# A minibinder on the strands of a bS18 acetyltransferase

The surface this binder covers is a set of β-strands and adjoining loops on [ribosomal protein bS18]-alanine N-acetyltransferase from Hahellaceae. Hydrophobic side chains occupy its middle, and charged and polar ones line its rim. The binder is a helical protein of 77 residues. All structures and effects here are computed, not measured, and real binding may differ.

Target sequence: MFKQCCCCSPGVRGPCGTSLMKLDYRLMHERDLPQVLAIERESYSHPWSEQSFMGCLDGADECWVLLADGEIAGHLVLKIILDEGQILNICVRPGLQGRGIGAQLMAFAEDRFTVRKVSTVFLEVRSSNTPARRLYDSAGYAEIGRRNGYYPSASGREDAILMGLQLEVDGT

Starting binder: RRYDFFAGLADFLRKNGARFRDFFDNGHFDAEAMRAFIRSISNSDTRFYWKVLYYLYRQFGRDEFYAFIAALRRRAA

Structure prediction before any mutation:
Amino acid sequence: MFKQCCCCSPGVRGPCGTSLMKLDYRLMHERDLPQVLAIERESYSHPWSEQSFMGCLDGADECWVLLADGEIAGHLVLKIILDEGQILNICVRPGLQGRGIGAQLMAFAEDRFTVRKVSTVFLEVRSSNTPARRLYDSAGYAEIGRRNGYYPSASGREDAILMGLQLEVDGT
Amino acid sequence: RRYDFFAGLADFLRKNGARFRDFFDNGHFDAEAMRAFIRSISNSDTRFYWKVLYYLYRQFGRDEFYAFIAALRRRAA
Repeated sequence: MFKQCCCCSPGVRGPCGTSLMKLDYRLMHERDLPQVLAIERESYSHPWSEQSFMGCLDGADECWVLLADGEIAGHLVLKIILDEGQILNICVRPGLQGRGIGAQLMAFAEDRFTVRKVSTVFLEVRSSNTPARRLYDSAGYAEIGRRNGYYPSASGREDAILMGLQLEVDGT
Repeated sequence: RRYDFFAGLADFLRKNGARFRDFFDNGHFDAEAMRAFIRSISNSDTRFYWKVLYYLYRQFGRDEFYAFIAALRRRAA
């Protein structure tokens, strides 16, 4: 009998820990926005607006959706200018968090940056967003600075953590 | 392996930080000169540190950037 699950230890969760989901990526389309916005609003206290997503769809940004078993499970927005990349937005549906899907989105982002010959990636994250900061740290991003009071928050303003990643590119 | 990035950046600044002033013309930042300089760098780690410094300058603006640099140099001393 073929074993279906091999990494379900207490306190450990991974891609093969609870279920065998088929993950696919495709470009975001305007018709996806109702689901994208629902996921965004469930995930963040200060979600992106529909207008922000429409701006990315109309521009040169790479806007992706992650499908789990054919349903939108997350999204990713990348900005690429020359050899510099930024992760502008990354989100996993709350009911699917903690299953390694965020790490797969980060790996997909890195693959996109590599294909586009990006050598340096930057991002910004709220100081209070410990899960995202751990995700970025695990993906090799290093904190490179902080902006005091960059983000609005319920209690006033919150600092941004600035993070950077150096990628290897062809042609050493 | 960015595990001790700030130590690396502080060391880089000791060796190279004065050169950041080369990209000002009459008190105005010359972004084209900075980009051209960065493109000319063959060593990938050196190029990365310069890209980070340029990114931080864009995020902070002049005064906050130099305050950050001064604070970082104090940590390294």

Helix 3 of the binder lies across the site. Its V52, Y55 and L56 cover a hydrophobic patch formed by target F122, I144 and L162. The start of the helix meets target Q166 and its end reaches target R147, while helices 1 and 4 add flanking contacts. Each mutant is made from, and compared with, the template, meaning the best design so far. All substitutions are in the binder.

## The hydrophobic patch and its flanks

The first mutant combines F6K, V52F and Y55V, and it comes out far behind in the prediction. In the template, binder F6 rests against target E143 and I144, and V52 against F122 and I144. Binder Y55 spans the patch and hydrogen-bonds to target E124. The mutant has no reliable placement, so its new contacts cannot be read. Removing two rings and inserting another where a valine sat probably spoils the fit, but no single substitution can be blamed.

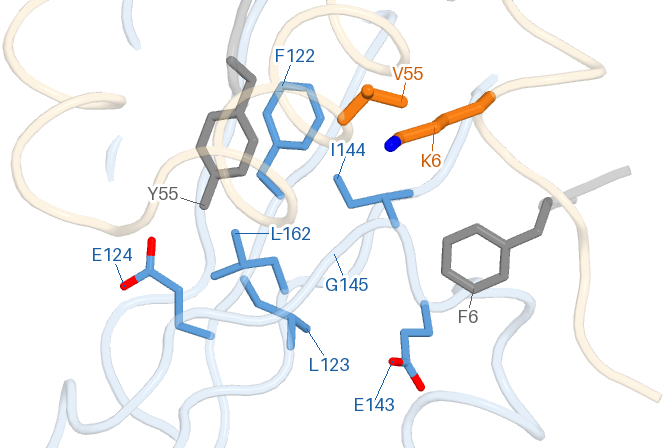
Y55V and F6K are overlaid on the template's pose near target F122, E124, E143 and I144, with old side chains gray, new ones orange and target residues blue. These views use one predicted model apiece and draw its polar contacts as dashes; a bond that most other predictions lack is treated as absent in the text.

With F48L, K51Y and E64Q, predicted affinity decreases sharply. Binder F48 normally lies against target T120, L165 and Q166. Binder K51 forms a salt bridge with target D83 and hydrogen-bonds to S119 and T120, whereas E64 on helix 4 only grazes target R147. The calculation cannot dock this mutant with confidence. Leucine offers less surface than phenylalanine and tyrosine cannot replace the lysine's charge, so both are plausible causes.

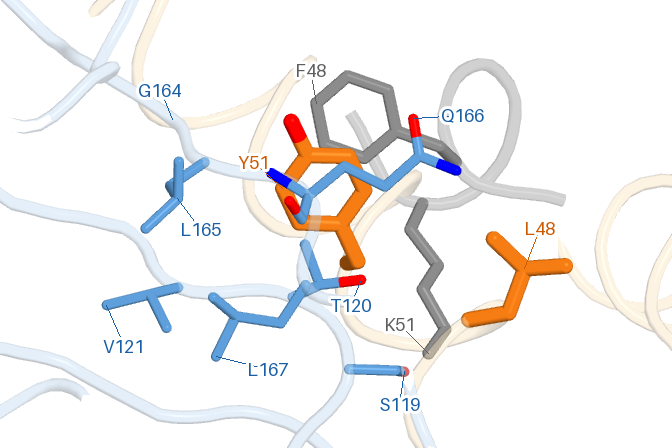
K51Y and F48L are superimposed on the template's pose beside target S119, T120, L165 and Q166.

A7D alone leaves computed binding about level. Neither alanine nor aspartate at this helix 1 position makes a lasting contact with the target, which may be why the added charge is tolerated. The substitution is not kept.

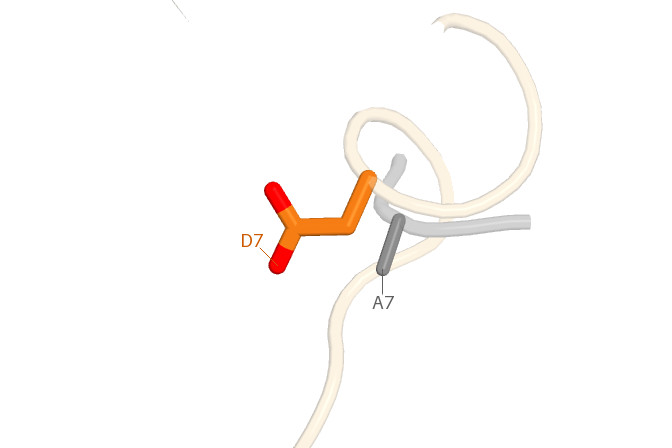
A7D is shown with no target residue near enough to draw.

The combination of F48M, K51R and R58I is strongly disfavored by the calculation. Isoleucine cannot make the salt bridge that binder R58 has with target E84, and methionine puts a flexible chain in place of the ring at 48. Arginine keeps the charge at 51, though in a different shape. No dependable pose emerges to show which change matters most.

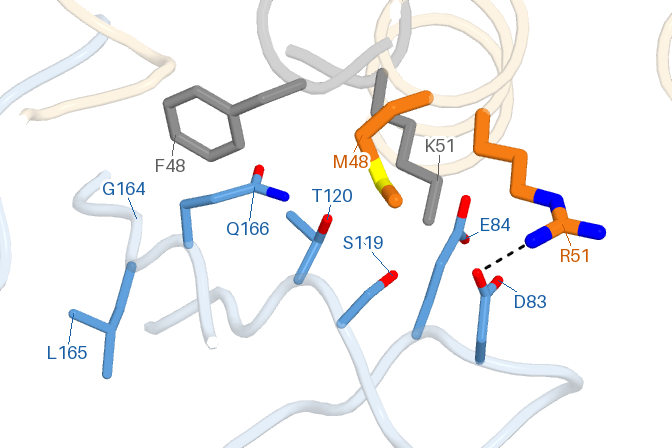
K51R and F48M appear with target D83, S119, T120, L165 and Q166.

When F5W is made by itself, the modelled interface deteriorates severely. Binder F5 reaches from helix 1 to target I144, and with tryptophan there the binder no longer settles into a clear position. Being aromatic is evidently not enough. The larger indole may not fit between the binder's helices and the target strand.

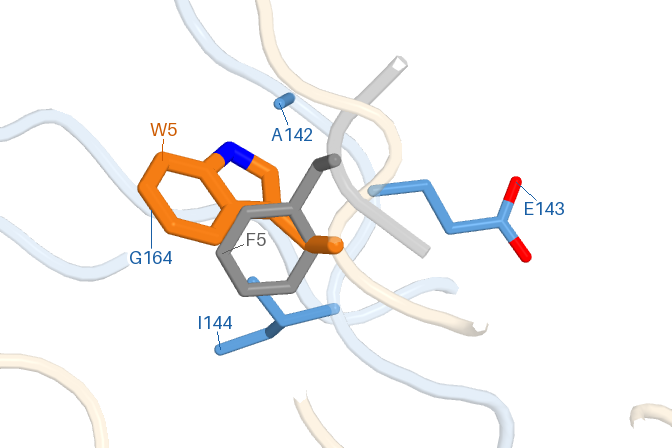
F5W is seen next to target A142, E143 and I144.

## The two ends of helix 3

R2L, D45Y and F60Y together send computed binding far down. Binder R2 has no stable partner on the target, but D45 hydrogen-bonds to target Q166, and F60 nestles against target R146, R147 and L162. The mutant, whose placement is uncertain, thus alters both ends of helix 3. A bulky ring at 45 could disrupt the hydrogen bond, or a hydroxyl at 60 could be awkward to bury.

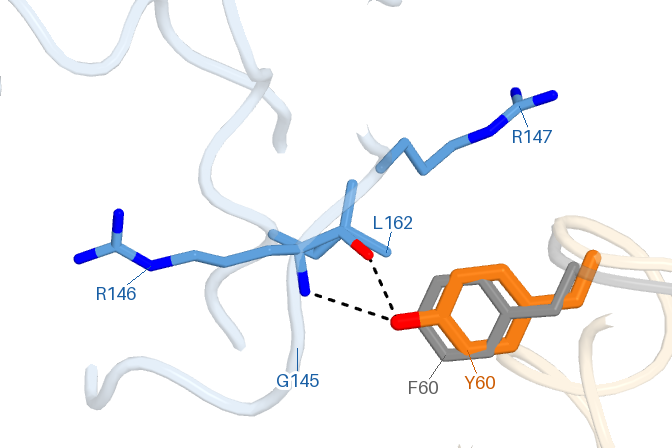
F60Y is shown among target G145, R146, R147 and L162.

With the single substitution S44P, predicted affinity increases greatly. Proline keeps the backbone hydrogen bond that serine makes to target Q166, and binder R47 gains a salt bridge with target E168. Meanwhile binder K51 loses its hydrogen bond and packing with target T120, and Y55 comes off target L162. Proline restricts the backbone and often suits the first turn of a helix, so it may steady this end of helix 3 in a favorable position. This mutant becomes the template.

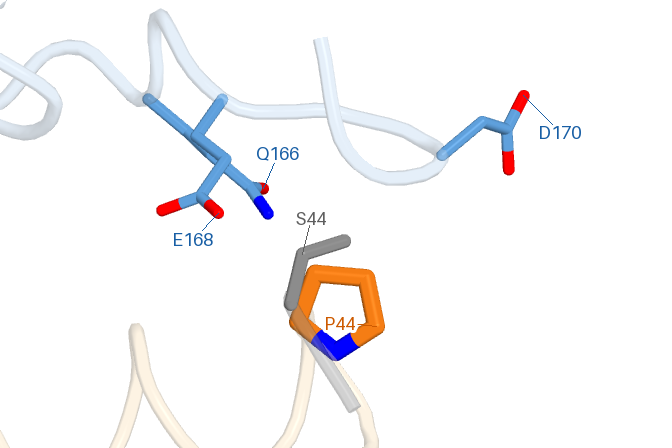
S44P is drawn with target Q166, E168 and D170.

Q59V, at the opposite end of the helix, makes no appreciable difference to the prediction. The backbone hydrogen bond to target R147 survives, as it can without a particular side chain, and valine adds some packing against the same arginine. That extra contact brings no clear benefit, and the template retains glutamine.

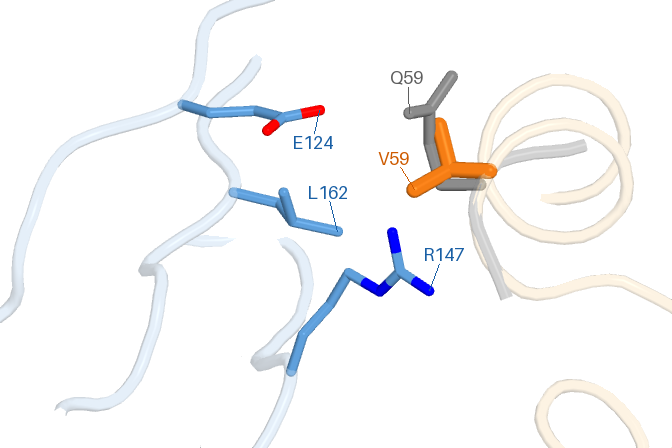
Q59V appears beside target E124, R147 and L162.

## The face of helix 3 and the loop before it

The V52I mutant finishes roughly even with the template in predicted affinity. Isoleucine touches target F122 and I144 just as valine does. Binder L9 replaces F5 against I144, and K51 regains its packing on target T120. The site seems to absorb an extra methylene through small adjustments, and valine stays.

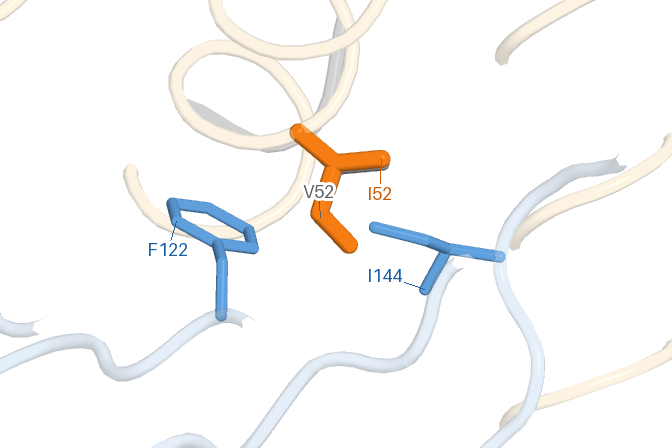
V52I is pictured with target F122 and I144.

One turn along, L56M comes out behind in the prediction. Leucine sits firmly on target I144, whereas methionine only brushes I144, G145 and L162. Binder Y55 also loses its contact with I144, and the bridge from R47 to target E168 disappears, although K51 returns to target T120. The branched leucine probably fills this space better than a slender, flexible chain.

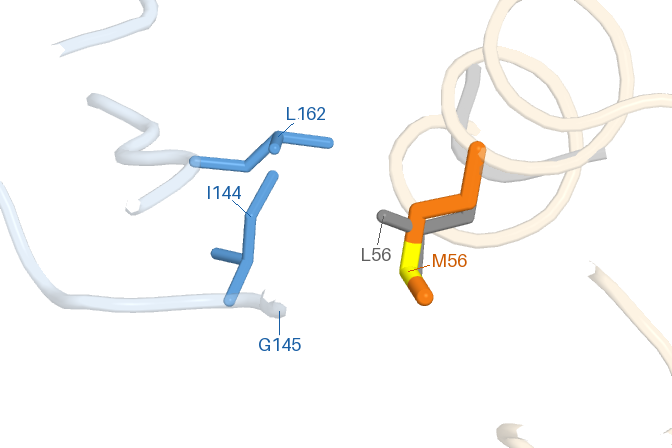
L56M is shown facing target I144, G145 and L162.

For N43L, computed binding goes down steeply. This asparagine, in the loop just before helix 3, has no persistent contact with the target, and the mutant cannot be placed reliably, so the contacts do not explain the result. Asparagine often caps the start of a helix, which a leucine side chain cannot do, but that role is conjecture here.

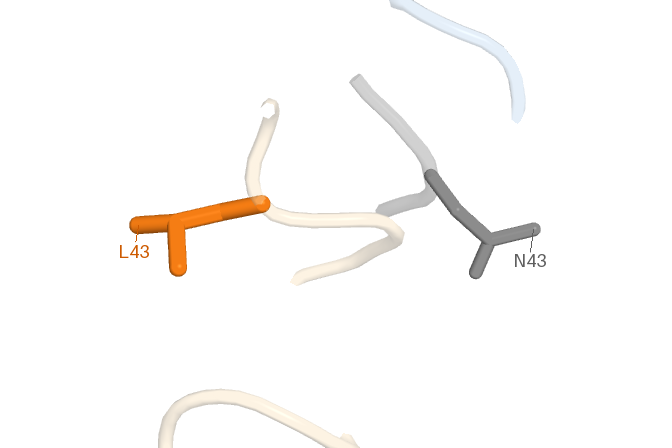
N43L is laid onto the template's pose, with no target residue within drawing range.

A mutant carrying L56K, Q59M and E64D is heavily disfavored by the calculation. Lysine at 56 trades packing on target I144 for a hydrogen bond to its backbone. Methionine at 59 keeps the backbone bond to target R147 and adds contacts with E124, Y150 and L162. Binder E64 forms a salt bridge with R147 in this template, but the shorter aspartate hardly reaches it. Binder R47 also lets go of target E168, and F60 of target R146. The lost salt bridges and a charge on the hydrophobic patch probably outweigh the new contacts.

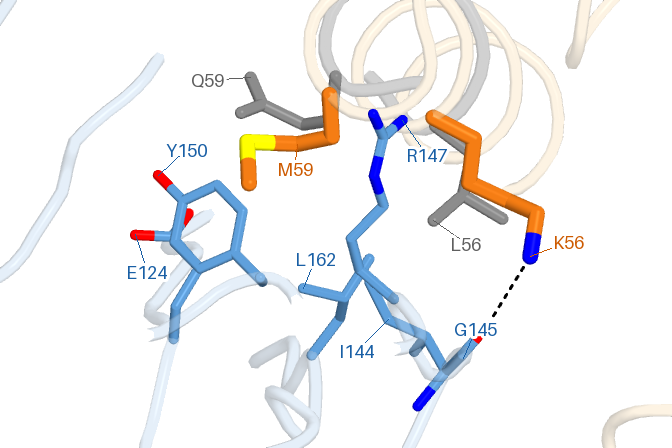
Q59M and L56K are displayed with target E124, I144, R147, Y150 and L162.

With L9I, R47H and F48T, the modelled interface deteriorates greatly. Binder L9 has no regular target contact in the template. Histidine, shorter and mostly neutral, is a poor substitute for R47 opposite target E168, and threonine cannot cover target T120, L165 and Q166 as F48 does. Either could account for the loss, though there is no trustworthy pose to check.

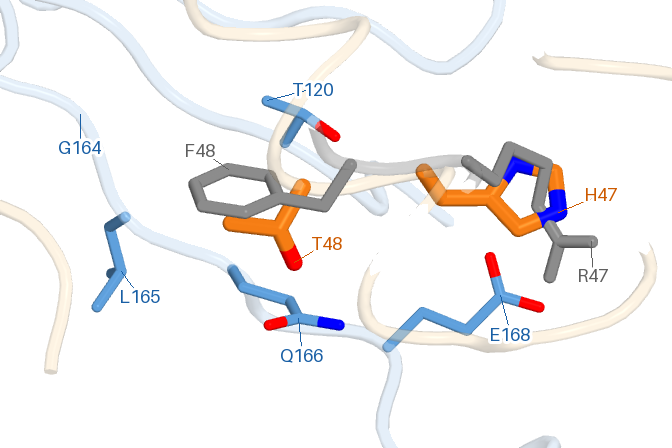
F48T and R47H are overlaid on the template's pose near target T120, L165, Q166 and E168.

Combining L56V, Q59G and F60M produces a large decrease in predicted affinity. The binder's position becomes ill-defined. Valine shortens the side chain that meets target I144, and methionine removes the ring lying on target R147 and L162. Glycine could still make the backbone bond at 59, but it tends to destabilize helices and may compound the poorer packing.

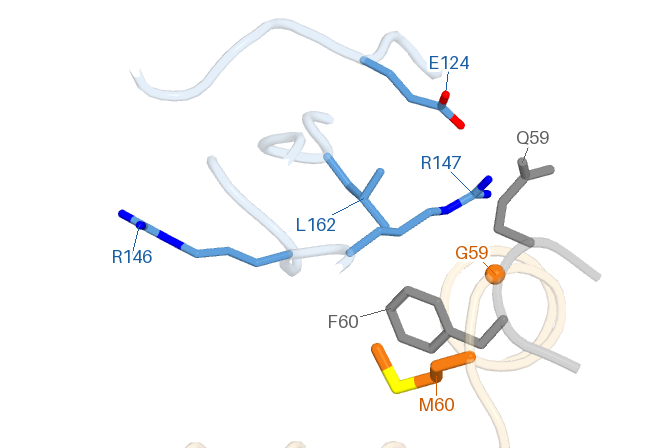
F60M and Q59G are shown alongside target R146, R147 and L162.

## The side chains around target F122

The mutant with Y55F, Q59V and Y66A ties approximately with the template in the calculation. Phenylalanine keeps the ring contacts with target F122 and I144 while giving up the hydrogen bond to E124. Valine at 59 leans on target R147, this time without the backbone bond, and binder P44 picks up target V169. Position 66 has no settled contact before or after. The hydroxyl at 55 appears dispensable, but the template is unchanged.

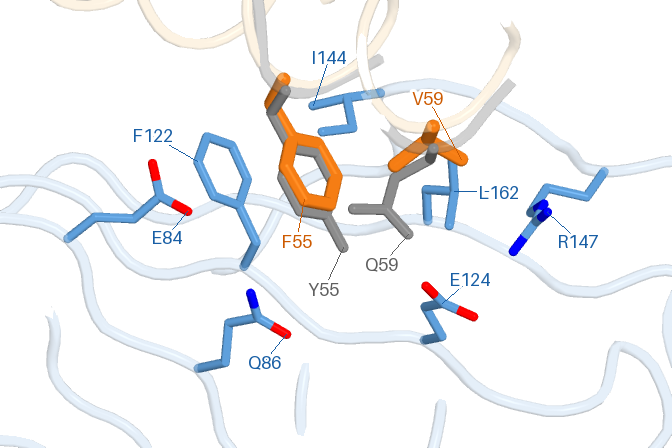
Y55F and Q59V are drawn with target F122, E124, I144 and R147.

V52I, Y55W and L56K together fall far behind in the prediction. All three positions normally touch target I144, and no convincing pose remains. Since V52I alone is tolerated, suspicion falls on the bulk of tryptophan and the charge of lysine. Both mutants containing L56K fare badly, though neither isolates it.

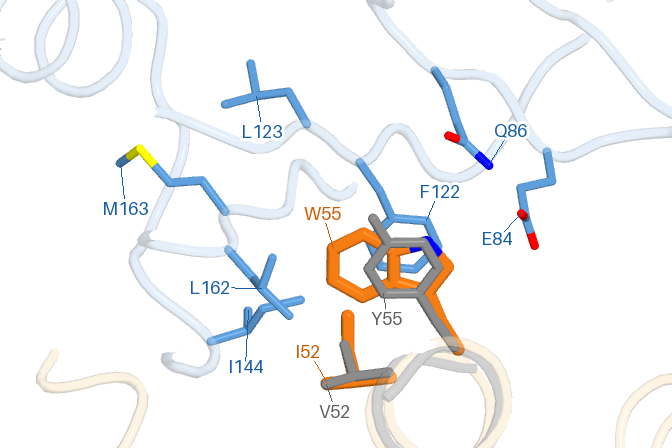
Y55W and V52I are superimposed on the template's pose by target F122, I144 and L162.

On introducing R47D, F48L and V52I, computed binding goes down by a wide margin. The mutant's placement is unresolved, but in the template's pose aspartate would put a negative charge near target E168, where arginine makes a salt bridge. Leucine would also cover less of the surface under F48. These two are likelier causes than the isoleucine.

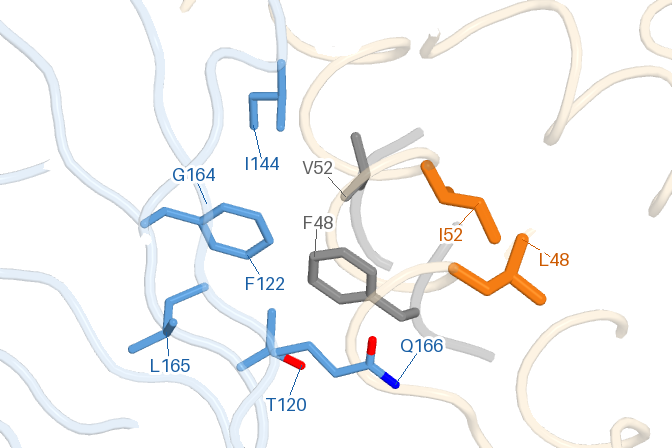
F48L and V52I are set onto the template's pose with target T120, F122, I144, L165 and Q166.

With Y3K, F6T and Y55F, the modelled interface improves. Neither residue at loop position 3 holds on to the target, and threonine at 6 only skims target E143 and I144, where phenylalanine packs. Binder F55 stays on target F122 and I144 without the bond to E124. Elsewhere, binder K51 gains packing on target T120, and L56 on target L162. A smaller residue at 6 might let helix 3 seat more closely, but the three substitutions are not separated, and all are carried forward.

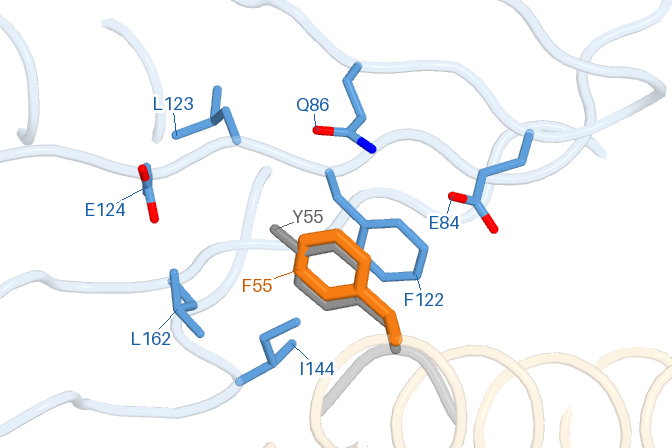
Y55F is shown amid target F122, E124, I144 and L162.

## The whole interface

The best design overall carries Y3K, F6T, S44P and Y55F. It comes out far ahead of the starting binder in the prediction, and its interface is modelled with confidence.

Final sequence: RRKDFTAGLADFLRKNGARFRDFFDNGHFDAEAMRAFIRSISNPDTRFYWKVLYFLYRQFGRDEFYAFIAALRRRAA

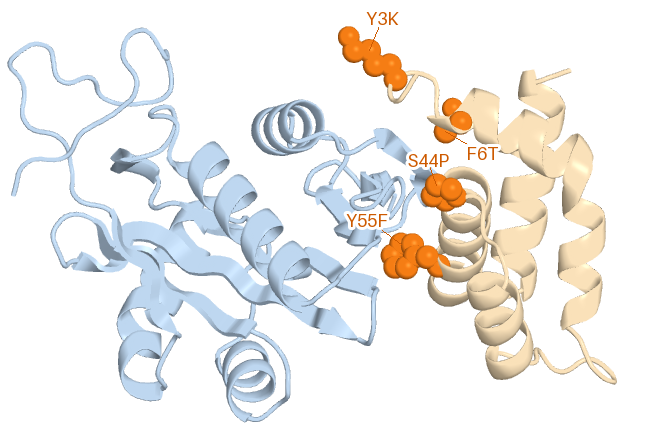
The final complex has the target in pale blue and the binder in pale orange, with side chains that differ from the start as orange spheres.

The predictions favor a helix that lays closely fitting hydrophobic side chains over target F122, I144 and L162. That means valine or isoleucine at binder position 52, leucine at 56, and a six-membered aromatic ring at 55, which needs no hydroxyl. Phenylalanines surround this center: binder F5 on target A142 and I144, F48 on T120, L165 and Q166, F60 on R147 and L162, and the untested F68 on G145. Every mutant that replaces F48 or F60 fares much worse, though always with other substitutions present. The ring at 6 can be spared.

At the rim, the favored design has complementary charges, with binder K51, R58 and E64 opposite target D83, E84 and R147, respectively. Binder P44 and D45 hydrogen-bond to target Q166, and position 59, which bonds through the backbone, accepts glutamine or valine. The clearest single gain comes from proline at 44, with asparagine retained before it. The predictions argue against tryptophan at 5, leucine at 43 and methionine at 56. Less directly, they also argue against putting charge on the hydrophobic patch, greatly changing the size of residue 55, or stripping the rim of its salt bridges.